Researcher: What is the target, and where does the binder sit?

Modeller: The target is bacterial uL23, a protein of the large ribosomal subunit. The site combines a helix, a strand and nearby loops, with hydrophobic side chains bordered by lysines.

Researcher: The target sequence is: MDKIHLYDKILSPMVTEKTTNLSEQNKIVFKVPRAANKTNLKKNIEKIFKVNVTKINIINKQNRTKVARGKKVNVQGYKKAIITLKKGQSIDLTSGI

The starting minibinder, 94 residues long, is: SYIEELIEEARRGSLRAIRDAIDNLIMMQYIYLAMVEQGKPELRRAMRRLARLITRSANIVERIMERNPKVSRSLLREFRRLKRNFREIVAENQ

The two are predicted to dock like this:
């Protein structure tokens, strides 16, 4: 697989559903690659943000097929990660704007 | 590229474009670290190119944020931390 095309497929922007409440409770939500697992996600987030991750919940959103205008359309699945930080820590790059 | 489009909109004063650029930079850092974890020699050139793109784009976004009076001081401070953290990540893996 071409790594350049993988870069183009990264989920952007970040999912921010009700993250205001979660940020106040030291939680943050990310859409993450399907290959992500808890161990790698914990390590990478801790390095990027210089925080301590205490818990990760991963929710798999499966692929779906729907009909639009009489044609089948695939809706690609993704992984959603709910990341809990050490008490007193936050990542305030999504709620501060 | 997408980050370049976001930068152009951010230069015109769009706060949404600034937020999206920050999010995109974070995702690119995640991709960089994923490549580091694979450790494959054939990824080395792509990793260097991505690190340069991240660093160059982050410097541009910082200057845009500095000039925009609606960007809070706290957001700019956190973005500067994000930049420093990535510089350290690259140094540890180069």
């Amino acid at each position: 697989m071409d790594k350049i095309h993988l870069y183009d497929k990264i989920l952007s922007p970040m999912v921010t559903e009700k993250t205001t409440n979660l940020s106040e409770q030291n939680k943050i939500v990310f859409k993450v690659p399907r290959a992500a697992n808890k161990t790698n996600l914990k390590k990478n987030i801790e390095k990027i943000f210089k925080v301590n991750v205490t818990k990760i919940n991963i929710i798999n959103k499966q692929n779906r097929t729907k009909v639009a205008r009489g044609k089948k359309v695939n809706v690609q699945g993704y992984k959603k990660a709910i990341i809990t930080l050490k008490k007193g820590q936050s990542i305030d790059l999504t709620s501060g704007i | 590229s997408y980050i370049e489009e976001l930068i152009e909109e951010a230069r015109r004063g769009s706060l949404r474009a600034i937020r999206d650029a920050i999010d995109n930079l974070i995702m690119m850092q995640y991709i960089y670290l994923a490549m580091v974890e694979q450790g494959k020699p054939e990824l080395r050139r792509a990793m260097r190119r991505l690190a340069r793109l991240i660093t160059r784009s982050a410097n541009i976004v910082e200057r845009i944020m500095e000039r925009n009076p609606k960007v809070s001081r706290s957001l700019l401070r956190e973005f500067r931390r994000l930049k420093r953290n990535f510089r350290e990540i690259v140094a540890e893996n180069q």

How do they meet?

Modeller: Binder helices 2 and 4 cover target Ile48, Phe49, Leu93 and Ile97, while binder Glu37 and Glu88 form salt bridges with target Lys43 and Lys50. All structures and binding effects here are computed and would need experimental confirmation.

Researcher: What does Asp20Phe, in binder helix 2, do?

Modeller: It is predicted to diminish binding. Asp20 has no stable target contact, and with phenylalanine the binder cannot be placed reliably. Trading a charge for a large hydrophobic ring may be unfavorable here, but the contacts give no explanation. The starting design remains the current lead.

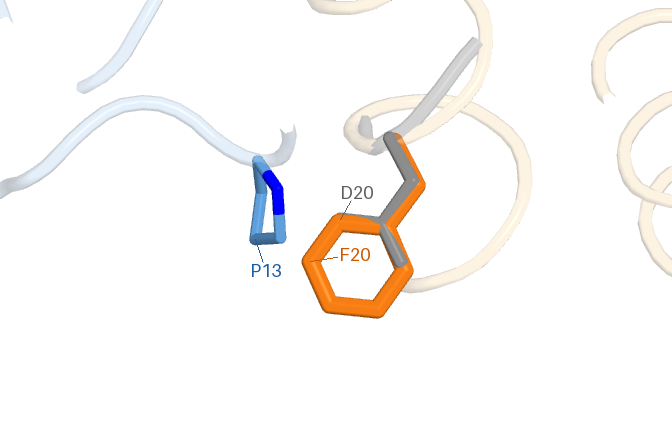
Asp20Phe is overlaid on the earlier pose near target Pro13, with the old side chain gray, the new one orange and target residues blue. Here and below, any dashes link polar atoms that lie close in one sampled model; the text follows the consensus of the predictions, so the two can differ.

Researcher: And Leu53Met, in helix 3?

Modeller: It ranks about the same and is not kept. Neither side chain steadily engages the target. Elsewhere, binder Arg81 gains a hydrogen bond to the target Lys50 backbone, without evident benefit.

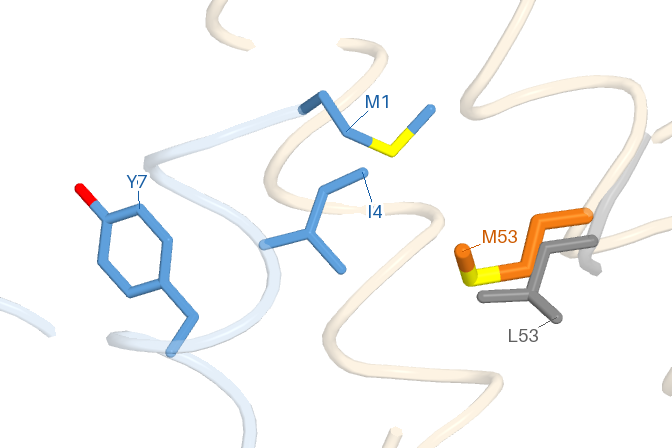
Leu53Met is shown with target Met1, Ile4 and Tyr7.

Researcher: What about Met47Arg, in the same helix?

Modeller: That candidate comes out ahead in the prediction and becomes the current lead. Neither residue holds a target contact, but the binder shifts and its Ile31 leaves target Tyr7. The benefit is presumably indirect.

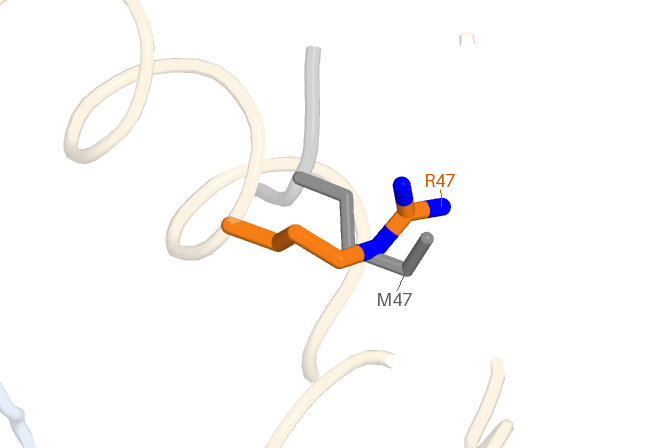
Met47Arg is shown with no target residue close enough to draw.

Researcher: How does Arg19Tyr fare, in helix 2?

Modeller: It is predicted to bind far more weakly and is dropped. Arginine rests against target Ile97, whereas tyrosine leaves the binder's placement uncertain. In this design, a rigid ring may be a poor substitute for the flexible, charged chain.

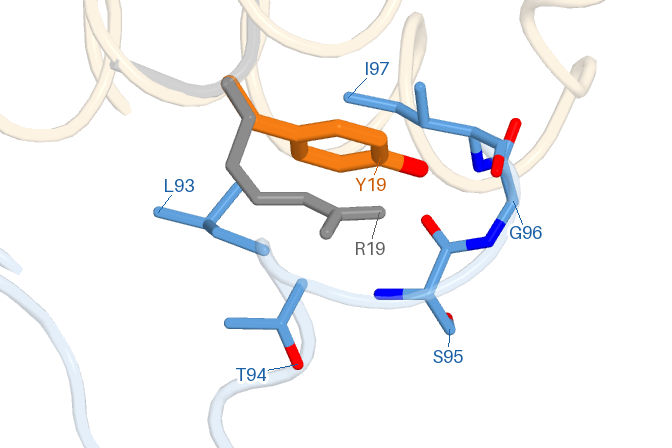
Arg19Tyr is overlaid on the earlier pose beside target Leu93 through Ile97.

Researcher: What happens with Ala34Asp + Glu37Gln, further along that helix?

Modeller: The pair is predicted to boost binding, and both are kept. Binder position 34 grazes target Asn44 before and after. Position 37 exchanges its salt bridge to target Lys43 for light contact with Lys43 and nearby Asn40. Polar side chains plausibly suit this polar edge, but neither change can be credited alone.

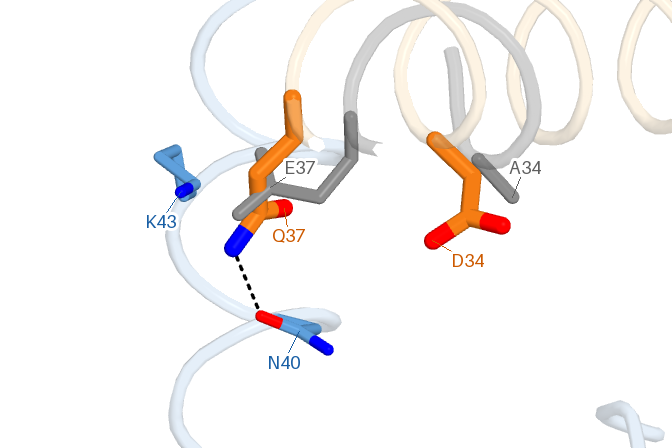
Ala34Asp + Glu37Gln is shown with target Asn40 and Lys43.

Researcher: And Ile22Thr + Glu78Gln, in helices 2 and 4?

Modeller: This candidate ranks lower, so the current lead stands. Both residues at binder position 22 only brush target Leu93. Glutamine removes a like-charge pairing with target Asp92, but sits more loosely against it and Leu93. Binder Ile18 and Leu82 also lose their packing against target Ile97 and Leu93, respectively, which may outweigh any electrostatic relief.

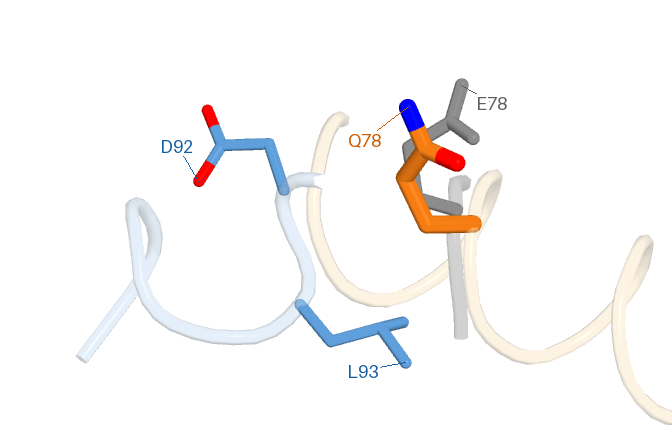
Glu78Gln is shown with target Asp92 and Leu93.

Researcher: What about Asp23Gln + Tyr30Ile, both in helix 2?

Modeller: The candidate is predicted to bind more tightly and becomes the current lead. Binder Asp23 lies against target Pro13 and Val15, while the longer glutamine, whose amide can donate a hydrogen bond, bonds to the target Lys31 backbone. Isoleucine keeps tyrosine's contact with target Leu41 and trades target Met14 and Asn44 for Pro33. Binder Met27 and Ile31 also settle onto the target's Lys31 to Pro33 stretch. Together, the changes seem to fit helix 2 more closely to the strand.

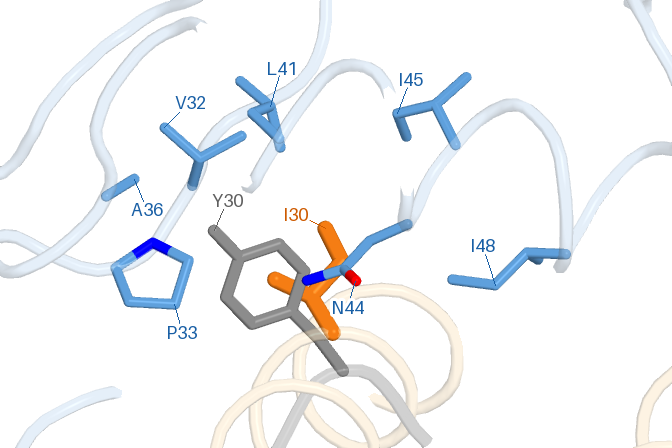
Tyr30Ile is shown among target residues including Pro33, Leu41 and Asn44.

Researcher: What does Asp34Tyr do?

Modeller: It comes out behind in the prediction, so aspartate stays. In the current lead, Asp34 hydrogen-bonds to target Asn44. Tyrosine leans on target Ala35 instead, and binder Gln23 loses its backbone bond. New contacts apparently do not repay those losses.

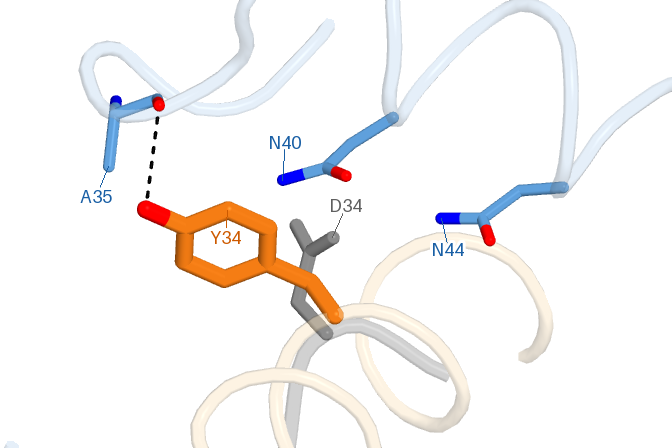
Asp34Tyr is shown with target Ala35, Asn40 and Asn44.

Researcher: And Met35Trp + Asn85Trp, in helices 2 and 4?

Modeller: They are predicted to diminish binding greatly and are discarded. Binder Trp35 keeps methionine's contact with target Tyr7 and adds target Pro33 and Ala35. Binder Trp85 touches target Ile48 but loses asparagine's hydrogen bond to that backbone. The binder shifts, and its Gln23 bond goes too. The bulky rings may force a poorer fit, though their effects cannot be separated.

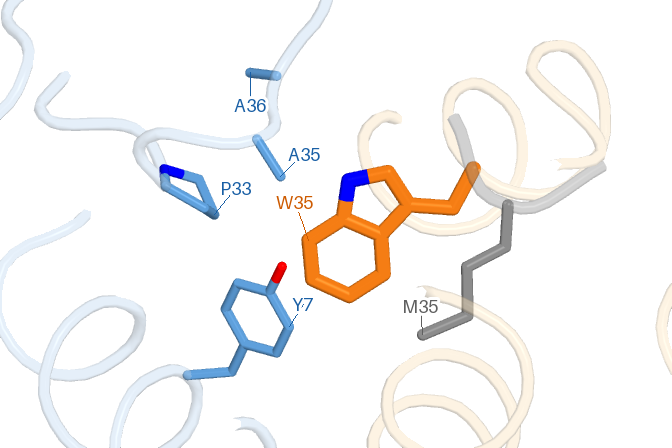
Met35Trp is shown with target Tyr7, Pro33, Ala35 and Ala36.

Researcher: What about Glu78Gln alone?

Modeller: The prediction is essentially level, and glutamate stays. Either side chain only skims target Asp92 and Leu93. This casts suspicion on Ile22Thr in the earlier pair, although the surrounding design now differs.

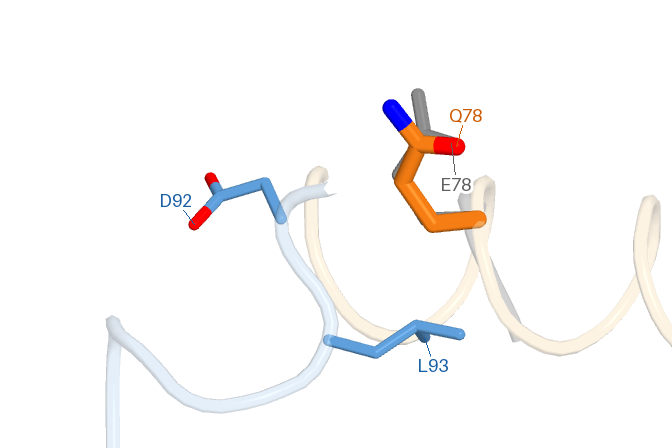
Glu78Gln is shown beside target Asp92 and Leu93.

Researcher: How does Phe86Trp fare, in helix 4?

Modeller: It ranks alongside the current lead and is not adopted. Neither ring has a lasting target contact. Binder Glu92 gains a salt bridge to target Lys47, while binder Gln23 switches its hydrogen bond from target Lys31 to Thr19, perhaps an even trade.

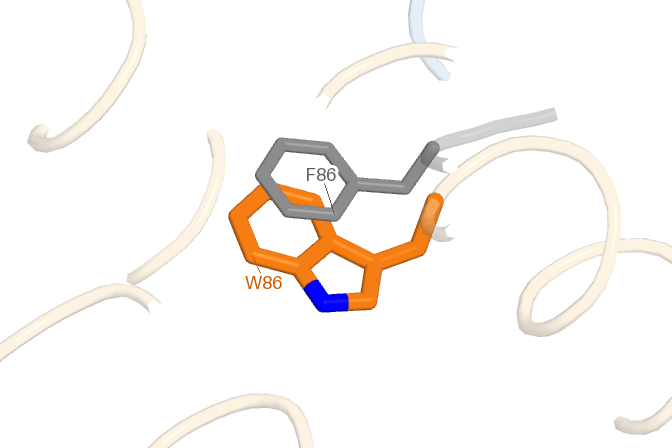
Phe86Trp is shown with no target residue near enough to draw.

Researcher: And Arg19Tyr + Glu78Gln together?

Modeller: Predicted binding is about unchanged, so neither is kept. Where arginine now only grazes target Thr94 and Ile97, tyrosine lies against target Leu93 and Ile97 and hydrogen-bonds to the latter's backbone. Binder Gln78 packs more closely against target Asp92 and Leu93. More contacts need not mean a better candidate.

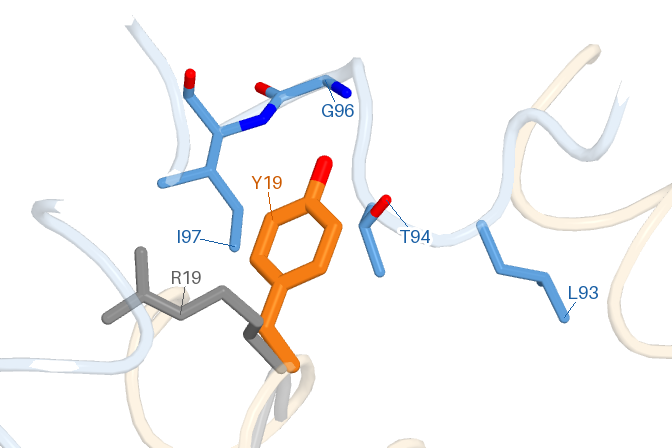
Arg19Tyr is shown with target Leu93, Thr94, Gly96 and Ile97, with the old binder overlaid on the new pose.

Researcher: What does Leu82Ala do, in helix 4?

Modeller: This candidate is predicted to bind more weakly, so leucine stays. Leucine covers target Phe49, which alanine's methyl group cannot reach, and binder Ile89 also loses target Ile48. That hydrophobic patch seems to need a sizeable nonpolar partner.

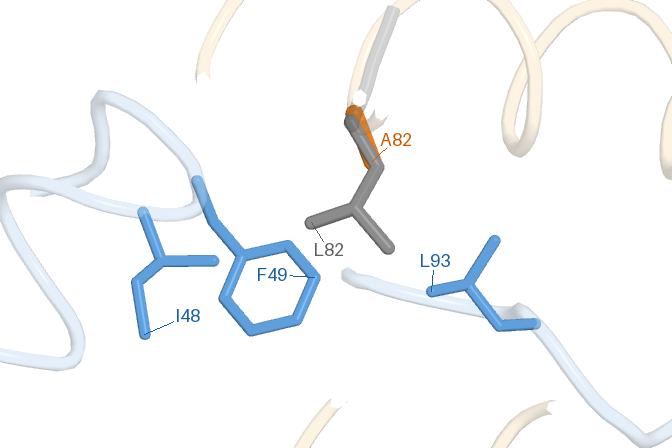
Leu82Ala is shown with target Ile48, Phe49 and Leu93.

Researcher: What about Leu15Tyr + Asn24Tyr, in helix 2?

Modeller: The pair ranks lower and is set aside. Binder Asn24 just brushes target Asp8 and Leu11, whereas tyrosine hydrogen-bonds to the first and packs against the second. However, binder position 15 loses target Ile97, binder Ile30 loses target Pro33, and the Gln23 backbone bond disappears. Those losses probably dominate, but either change could be responsible.

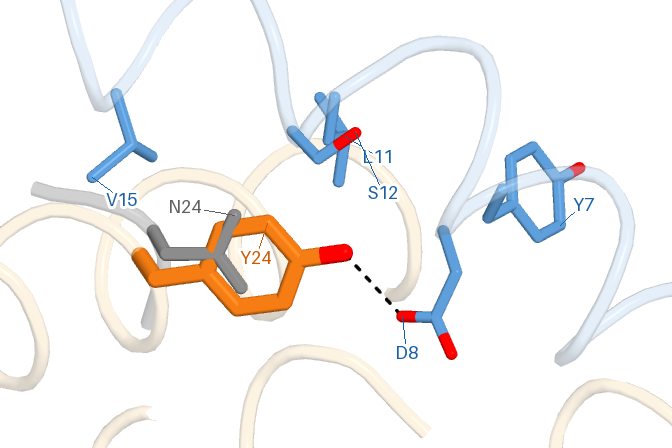
Asn24Tyr is shown with target Tyr7, Asp8, Leu11, Ser12 and Val15.

Researcher: And Asn24Glu?

Modeller: It comes out ahead in the prediction and is carried forward. Glutamate gives up asparagine's faint contacts with target Asp8 and Leu11 and makes no steady new ones, so contacts do not explain the gain. Its greater preference for helices is one possibility.

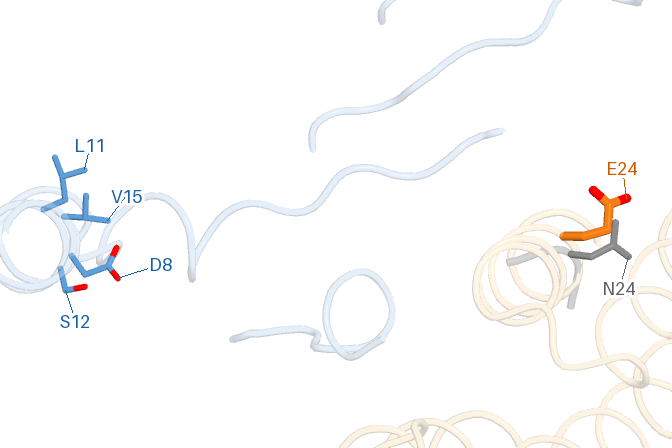
Asn24Glu is shown with target Asp8, Leu11, Ser12 and Val15.

Researcher: What does Arg19Tyr do in this background?

Modeller: It ranks about equal, and arginine stays. Tyrosine replaces light contacts with packing along target Leu93, Thr94, Ser95 and Ile97, but binder Leu75 loses target Ile97. The large earlier penalty therefore appears to depend on the surrounding design.

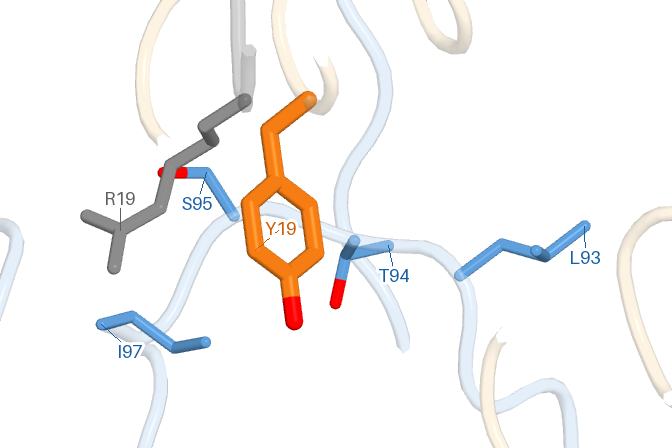
Arg19Tyr is shown with target Leu93, Thr94, Ser95 and Ile97.

Researcher: Which candidate is best overall?

Modeller: The one carrying Asp23Gln + Asn24Glu + Tyr30Ile + Ala34Asp + Glu37Gln + Met47Arg. It is predicted to bind far more tightly than the start, with a confidently modelled interface.

Its sequence is: SYIEELIEEARRGSLRAIRDAIQELIMMQIIYLDMVQQGKPELRRARRRLARLITRSANIVERIMERNPKVSRSLLREFRRLKRNFREIVAENQ

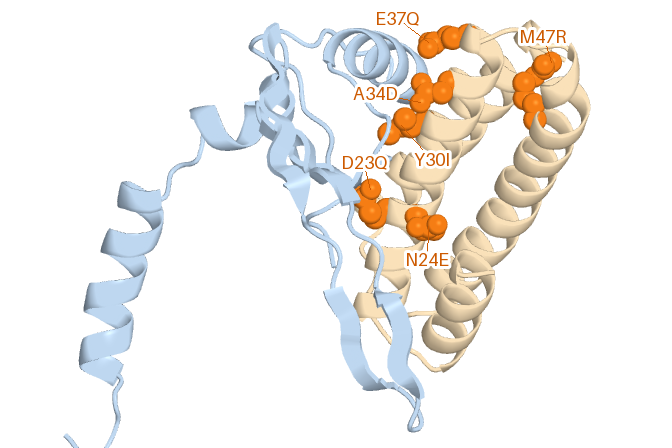
The final complex is shown with the target pale blue, the binder pale orange and side chains that differ from the start as orange spheres.

Researcher: So what does this target want from a binder?

Modeller: The predictions favor an aliphatic face across two helices. Binder Leu15, Ile18, Ile22 and Leu75 cover target Leu93 and Ile97. Binder Ile26 and Leu82 meet target Phe49, and binder Leu33 and Ile89 meet target Lys47 and Ile48. Binder Met27, Ile30 and Ile31 gather around target Pro33.

Around that face, they favor well-placed polar groups. The amides of binder Gln23 and Asn85 bond to the backbones of target Lys31 and Ile48, binder Asp34 and Gln37 bond to target Asn44, and binder Glu88 pairs with target Lys50. The binder's charged Glu24 and Arg47 are favored too, without steady target contacts.

The predictions disfavor shrinking binder Leu82 to alanine or placing aromatic rings at binder positions 20 and 34, or in pairs at 35 and 85 or 15 and 24. Added rings are neutral at best in these candidates, so preserving existing packing and hydrogen bonds appears to matter more than adding bulk.